# Design review: a minibinder for a DUF6876 domain-containing protein

The starting design is an 83-residue minibinder that rests its second and third helices against a DUF6876 domain-containing protein from Flavobacteriales. All structures and outcomes here are computed predictions, untested by experiment.

Target sequence: MKNYMQSANDYYRHFIQPRDFIEFQSGFFLSEGIFRISGETQCQWLLQIICFQQKESGVQLVEFWKLKRKEGLEYQLQCKDSSGTVLFENTFISPDFLFNEITIWKIGSYLILPAEYNEFVKLIKNDTANHTFKSMDDIKTKLN

Starting design: MSIEELLNAFSGYSSGDYEESKARFKENLKKVLKQRKYSDVDIQRIKNAAIAFGLDLSPSIVDEFRKAESDEEIEALVEKLFS

A model of the two together, with the target as the first chain:
Amino acid sequence: MKNYMQSANDYYRHFIQPRDFIEFQSGFFLSEGIFRISGETQCQWLLQIICFQQKESGVQLVEFWKLKRKEGLEYQLQCKDSSGTVLFENTFISPDFLFNEITIWKIGSYLILPAEYNEFVKLIKNDTANHTFKSMDDIKTKLN
Amino acid sequence: MSIEELLNAFSGYSSGDYEESKARFKENLKKVLKQRKYSDVDIQRIKNAAIAFGLDLSPSIVDEFRKAESDEEIEALVEKLFS
Repeated sequence: MKNYMQSANDYYRHFIQPRDFIEFQSGFFLSEGIFRISGETQCQWLLQIICFQQKESGVQLVEFWKLKRKEGLEYQLQCKDSSGTVLFENTFISPDFLFNEITIWKIGSYLILPAEYNEFVKLIKNDTANHTFKSMDDIKTKLN
Repeated sequence: MSIEELLNAFSGYSSGDYEESKARFKENLKKVLKQRKYSDVDIQRIKNAAIAFGLDLSPSIVDEFRKAESDEEIEALVEKLFS
């Protein structure tokens, strides 16, 4: 009998430093934590949805994505904006995802784990001085 | 740079290049299907990923891919799926 771990975020909580971003598809970048999880849990399909799923709301600066097991191999995927409004919701079969849930934040063109957020913000602030990031869209939050 | 200028740049860039990524997915799908070594789990991953581009790999479409006898048939089926 397969035992599912409760939360990928808890299992990978040691990824606090988003560090060297890895390009995923054209124009999107993964933190080290996201990259590691995608290879270890075979959830590249999830990242493709997060990056490219079209929504009626249009482009959002910040999106909060959660994949949660409903029953057996069936998962619900939900995207919310910063106000908690549901922007996307669908159900997927995933026979090989190891966890009951994962939360991923999309900030501009970057995908990060929630635990990486504080260090990510520091990198953005420092990047305006050092020109380390490649997209002005990801700098918007530090101008506010 | 003003906040308004940043927001204008954001709306054009932050979505990535959907059409380029969709075209890349299409070509990668052709390559994977031509290998004819994909499992049911691989098919489920492809079905899930295809949702990002508004594509529904119904069971009948999957059956057509499995029955295809040539690379040309696979390419035609993929082109039809994306049409």

Binder helix 3 lies across a target helix bearing Trp45, Gln48, Ile49 and Phe52, and along the target's strand and loop from Phe92 to Asp96. Binder helix 2 meets target Ser26, Gln48, Phe52 and Gln54. Each candidate is made from the parent sequence, meaning the best design so far, and its swaps carry forward only if predicted binding improves.

## 1. Isoleucines in place of Phe10 and Phe53

This candidate behaves in the model as a badly compromised binder. In the parent, binder Phe53 packs against target Gln48 and Phe52, while binder Phe10 only grazes the surface. No reliable pose remains. Losing the ring at 53 is the likelier cause, though the swaps are not separated.

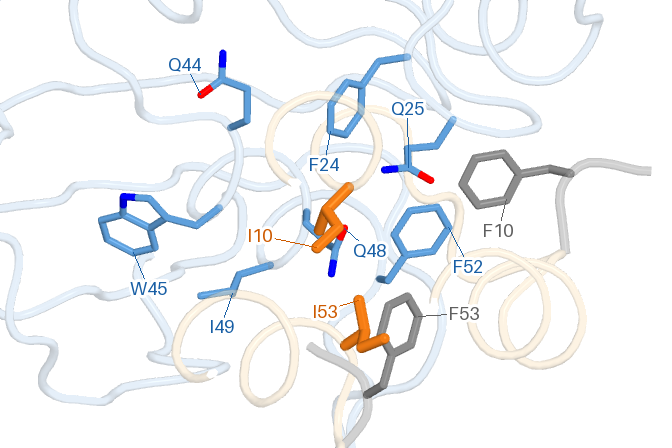
Isoleucines at 10 and 53 laid onto the parent's pose near target Phe24, Gln48 and Phe52, with old side chains gray, new ones orange and target residues blue. Throughout, dashed lines are the polar contacts of just the one model drawn; a bond that most other predictions lack is treated as absent in the text.

## 2. Phenylalanine in place of Tyr18

Versus the parent sequence, this candidate is predicted to bind worse. Binder Tyr18, on helix 2, lies against target Phe52 and Gln54. Removing just its hydroxyl leaves the docking uncertain, which suggests that the polar tip matters, although no specific hydrogen bond accounts for it.

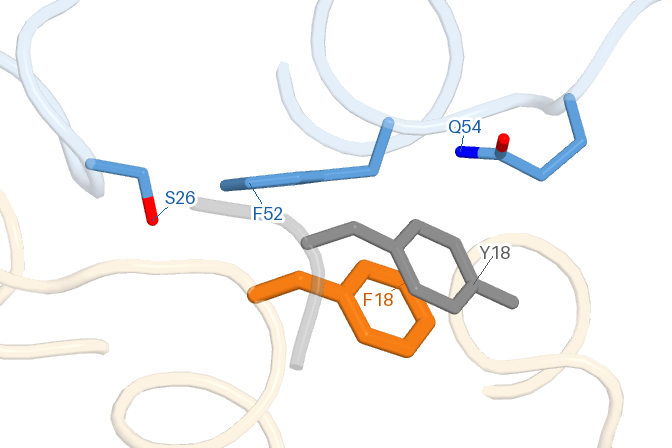
Phenylalanine in place of Tyr18, beside target Ser26, Phe52 and Gln54.

## 3. Asparagine in place of Tyr18, glutamine in place of Arg45

Next to the parent, this variant is expected to bind far worse. It gives up the ring facing target Phe52 and the helix 3 charge that pairs with target Asp96, and cannot be placed with confidence. Either loss could be responsible.

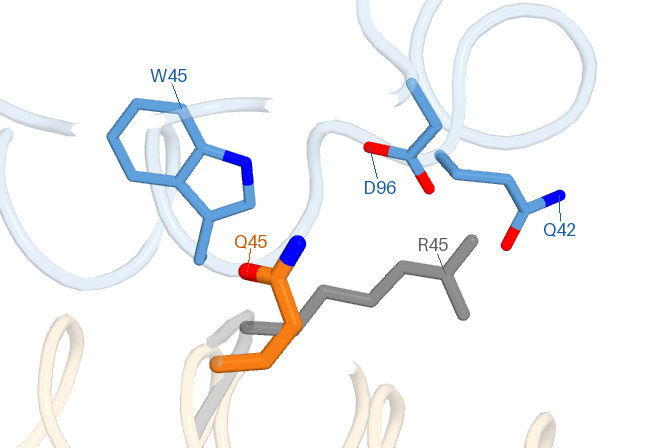
Glutamine in place of Arg45, laid onto the parent's pose near target Gln42, Trp45 and Asp96.

## 4. Glutamine in place of Tyr18, arginine in place of Val41

According to the prediction, these swaps make the binder much worse at holding the target. The ring at 18 goes again, and a long, charged side chain replaces the compact helix 3 valine touching target Pro95. With no dependable pose, their effects cannot be told apart.

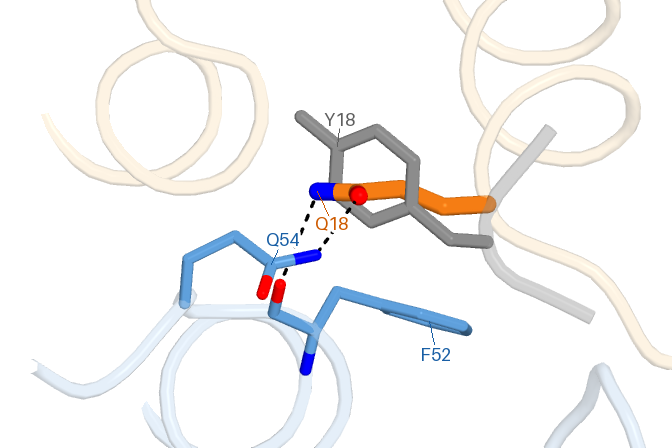
Glutamine in place of Tyr18, beside target Phe52 and Gln54.

## 5. Proline in place of Ala9

Under this swap, the predicted interface becomes neither stronger nor weaker. Binder Ala9, in a loop, has no consistent partner, whereas proline meets target Phe24, Gln44 and Gln48 and forms a backbone hydrogen bond to target Gln25. The pose shifts, bringing binder Phe10 onto target Phe24, Leu30 and Phe35. Binder Tyr18, Arg45 and Ala49 each lose a contact, perhaps cancelling the gain, and the parent stays.

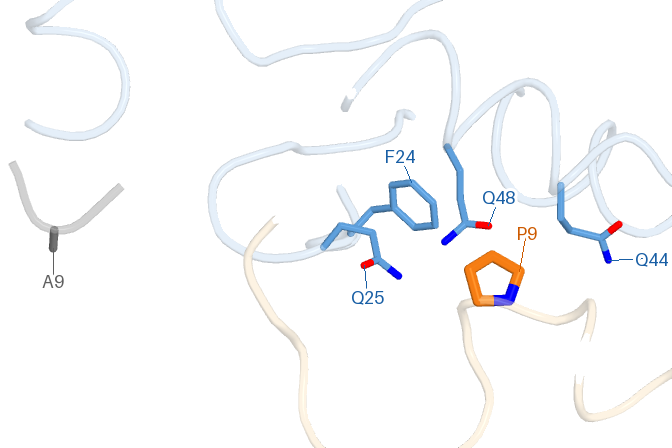
Proline in place of Ala9 near target Phe24, Gln25, Gln44 and Gln48, with the parent laid onto the new pose.

## 6. Methionine in place of Ser21, leucine in place of Gln44

With these swaps, the modelled binder grips the target worse. Binder Ser21 sits against target Phe52, and binder Gln44 hydrogen-bonds to the backbone of target Ile93. Leucine's side chain cannot make that bond and methionine may crowd helix 2, but the new pose is too uncertain to tell.

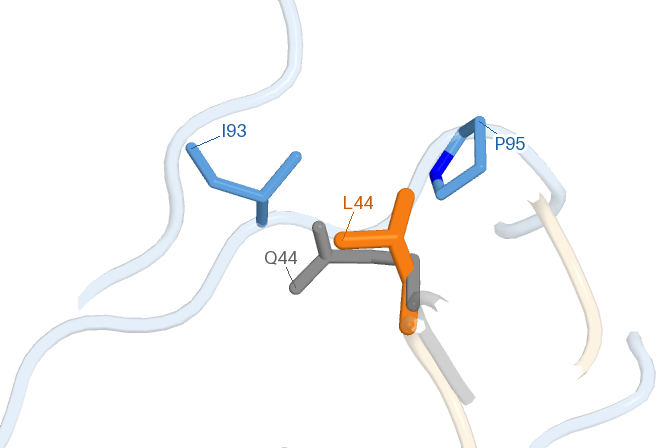
Leucine in place of binder Gln44, beside target Ile93 and Pro95.

## 7. Leucine in place of Ser15, glutamine in place of Glu20

This variant is predicted to be a compromised binder. The binder's loop residue Ser15 only brushes target Phe28 and Cys51, while its Glu20 hydrogen-bonds to target Ser26. No clear docking emerges. Neutral glutamine may be a poorer partner for that serine, though leucine could also contribute.

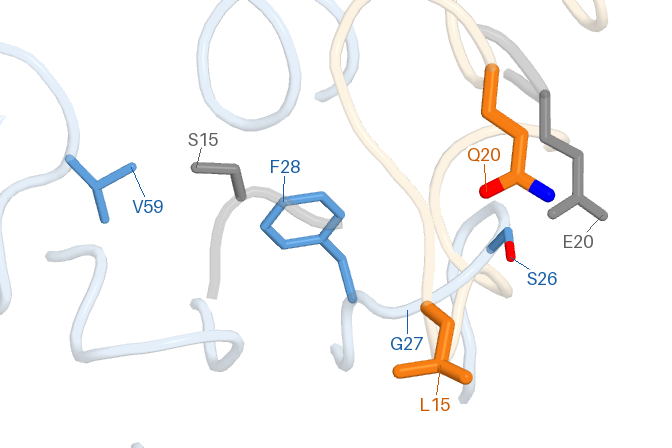
Leucine at 15 and glutamine at 20, laid onto the parent's pose near target Ser26 and Phe28.

## 8. Methionine in place of Phe53

Versus the parent sequence, computed binding is far worse. Methionine is still hydrophobic, yet the binder finds no settled position. Target Gln48 and Phe52 appear to favor a flat aromatic ring over a flexible chain, consistent with candidate 1.

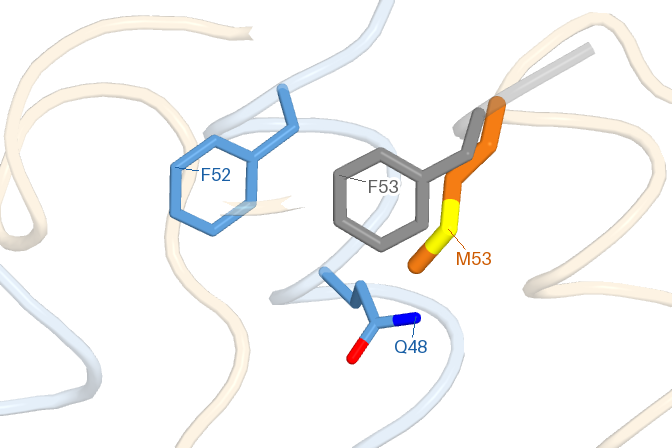
Methionine in place of Phe53, laid onto the parent's pose near target Gln48 and Phe52.

## 9. Proline in place of Ala9, tyrosine in place of Ile51

Next to the parent, this candidate is predicted to bind better. On helix 3, binder Ile51 reaches only target Phe92. Tyrosine adds target Ile49 and Phe88 and hydrogen-bonds to target Asn90, suiting a hydrophobic patch with a polar edge. The pose shifts, again seating binder Pro9 and Phe10 around target Phe24. Since proline alone is neutral, tyrosine probably supplies the gain, possibly with its help. Both swaps carry forward.

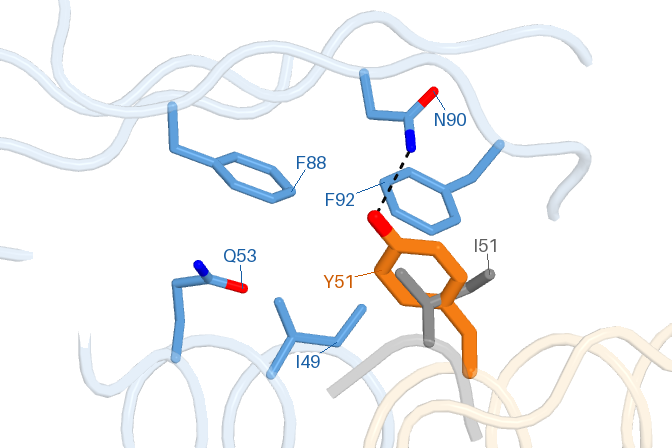
Tyrosine in place of Ile51, among target Ile49, Phe88, Asn90 and Phe92.

## 10. Valine in place of Ala49

According to the prediction, valine makes the binder better at holding the target, and it joins the parent sequence. Both side chains only skim target Trp45 and Gln48 from helix 3, so the contacts do not explain the gain. Added nonpolar surface is one possibility.

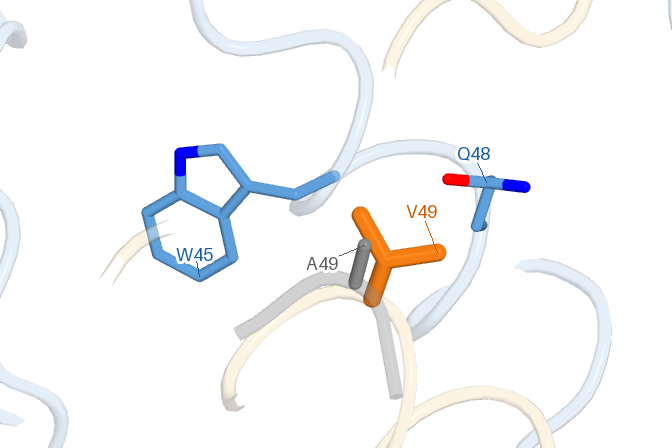
Valine in place of Ala49, beside target Trp45 and Gln48.

## 11. Proline in place of Arg45, methionine in place of Asn48

Under these swaps, the interface is expected to become far weaker. Binder Arg45 forms a salt bridge with target Asp96, while binder Asn48 rests on target Trp45 and hydrogen-bonds to the backbone of target Ile93. Neither replacement offers the same polar chemistry, and proline may also distort helix 3. No trustworthy pose results.

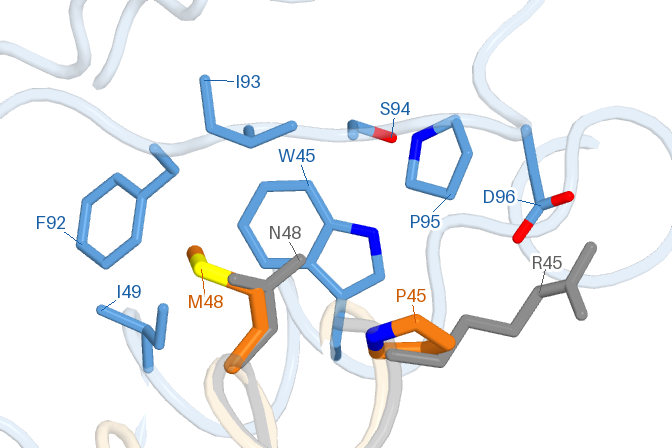
Proline at 45 and methionine at 48, laid onto the parent's pose near target Trp45, Ile93 and Asp96.

## 12. Phenylalanine in place of Arg45, glutamate in place of Asn48

With this pair, the binder's predicted grip is far worse. It adopts a different pose, with binder Phe45 on target Asn118 and binder Glu48 meeting target Tyr117 and Val121 and forming a salt bridge with target Lys125. These contacts probably reflect displacement after the links to target Asp96 and Ile93 are lost.

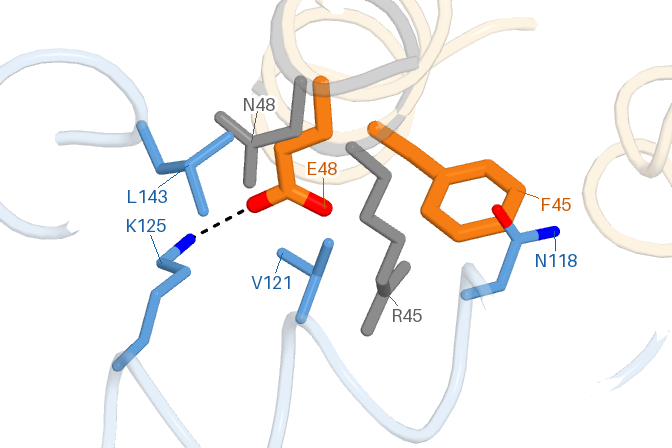
Phenylalanine at 45 and glutamate at 48 near target Asn118, Val121 and Lys125, with the parent laid onto the new pose.

## 13. Arginine in place of Ala52

This candidate behaves in the model as a severely compromised binder. Binder Ala52 tucks its methyl group against Gln48 and Ile49 of the target helix. There is probably no room for a long, charged side chain between the helices, and no convincing docking survives.

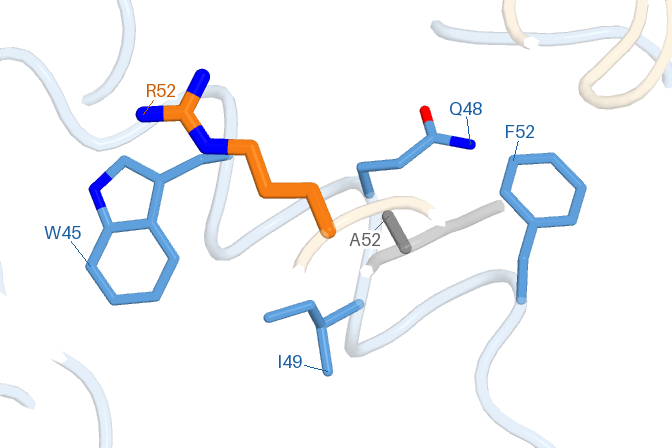
Arginine in place of Ala52, beside target Trp45, Gln48, Ile49 and Phe52.

## 14. Isoleucine in place of Asn48

Versus the parent sequence, this swap is predicted to bind far worse. Isoleucine lacks the amide that can hydrogen-bond to the backbone of target Ile93, and its branched shape may fit poorly against target Trp45. Changing this position alone is enough to unsettle the pose.

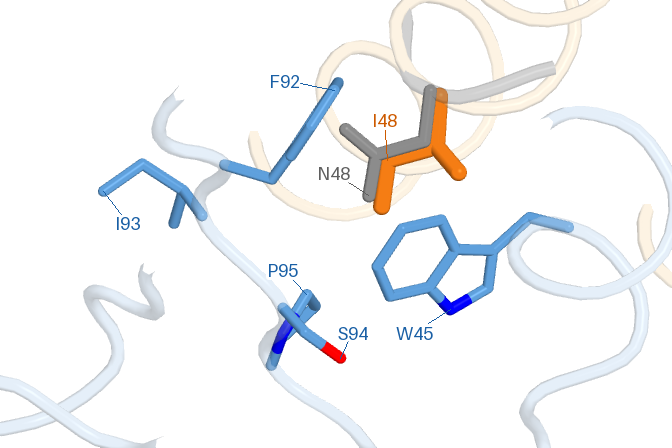
Isoleucine in place of Asn48, laid onto the parent's pose near target Trp45, Phe92 and Ile93.

## 15. Isoleucine in place of Tyr51

Next to the parent, this reversion binds worse in the model. Isoleucine keeps target Phe92 but loses target Ile49, Phe88 and the hydrogen bond to Asn90. With binder Pro9 still present, this isolates the tyrosine's contribution.

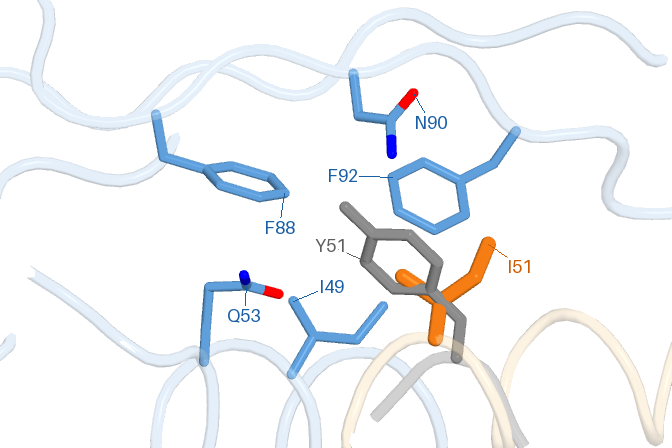
Isoleucine in place of Tyr51, among target Ile49, Phe88, Asn90 and Phe92.

## 16. Serine in place of Val49

According to the prediction, serine makes the binder worse at holding the target. Like valine, it makes only glancing contact with target Trp45 and Gln48. The contacts leave the loss unexplained, though it fits a preference for nonpolar bulk here.

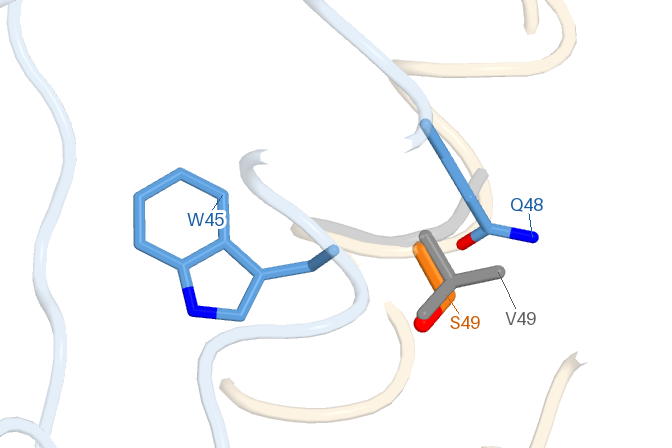
Serine in place of Val49, beside target Trp45 and Gln48.

## 17. Methionine in place of Val49, glycine in place of Ala52

Under these swaps, the computed interface becomes stronger. Methionine packs against target Gln44, Trp45 and Gln48, a surface valine hardly reaches, while glycine keeps only light contact with the target helix. Binder Phe10 gains target Ile22, binder Phe53 trades target Phe52 for Gln48, and binder Ser21 exchanges its hydrogen bond to target Gln25 for packing. Methionine's reach plausibly helps, but neither swap is tested alone. Both carry forward.

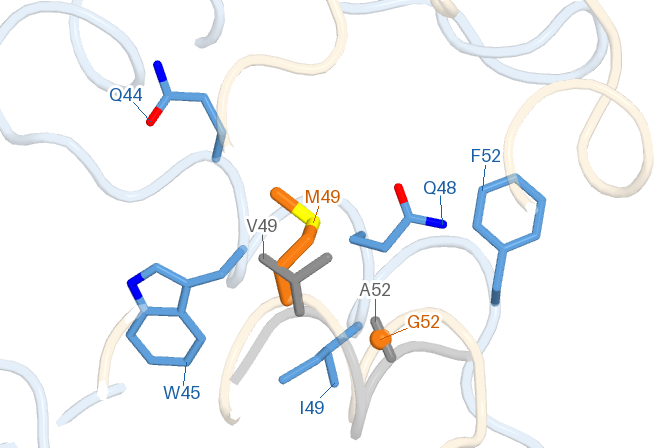
Methionine at 49 and glycine at 52, beside target Gln44, Trp45, Gln48, Ile49 and Phe52.

## 18. Histidine in place of Asn8, phenylalanine in place of Asn48

With these swaps, the binder is expected to grip the target far worse. Its loop residue Asn8 scarcely meets target Gln44, whereas its Asn48 still bonds to the backbone of target Ile93. The variant has no reliable placement, and candidate 14 points to position 48 as the likely cause.

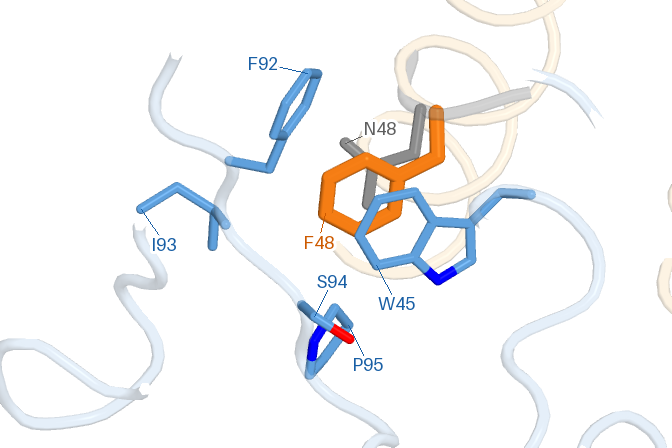
Phenylalanine in place of Asn48, laid onto the parent's pose near target Trp45, Phe92 and Ile93.

## The resulting design and what the target wants

Candidate 17 is the best overall, with a confidently modelled interface and far better predicted binding than the start. It carries Pro9, Met49, Tyr51 and Gly52.

Final design: MSIEELLNPFSGYSSGDYEESKARFKENLKKVLKQRKYSDVDIQRIKNMAYGFGLDLSPSIVDEFRKAESDEEIEALVEKLFS

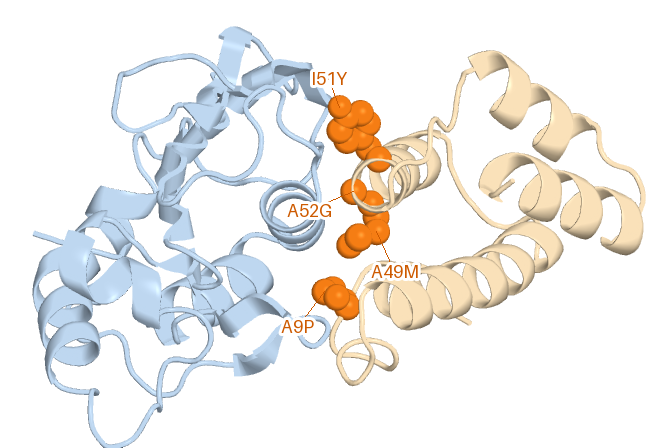
The whole final complex, with the target pale blue, the binder pale orange and side chains that differ from the start as orange spheres.

The predictions favor an interface built on binder helix 3. They favor asparagine at 48 for the backbone of target Ile93, tyrosine at 51 for target Phe88, Asn90 and Phe92, and phenylalanine at 53 against the target helix. Position 49 does best with nonpolar bulk near target Trp45, alongside a very small residue at 52. Arginine at 45 complements target Asp96, although it is only ever changed in pairs.

Elsewhere, the predictions favor binder Tyr18 against target Phe52, and the preferred pose seats binder Pro9 and Phe10 on the hydrophobic patch around target Phe24. They disfavor hydrophobic replacements at binder position 48, serine at 49, arginine at 52, and loss of either the ring at 53 or the hydroxyl at 18.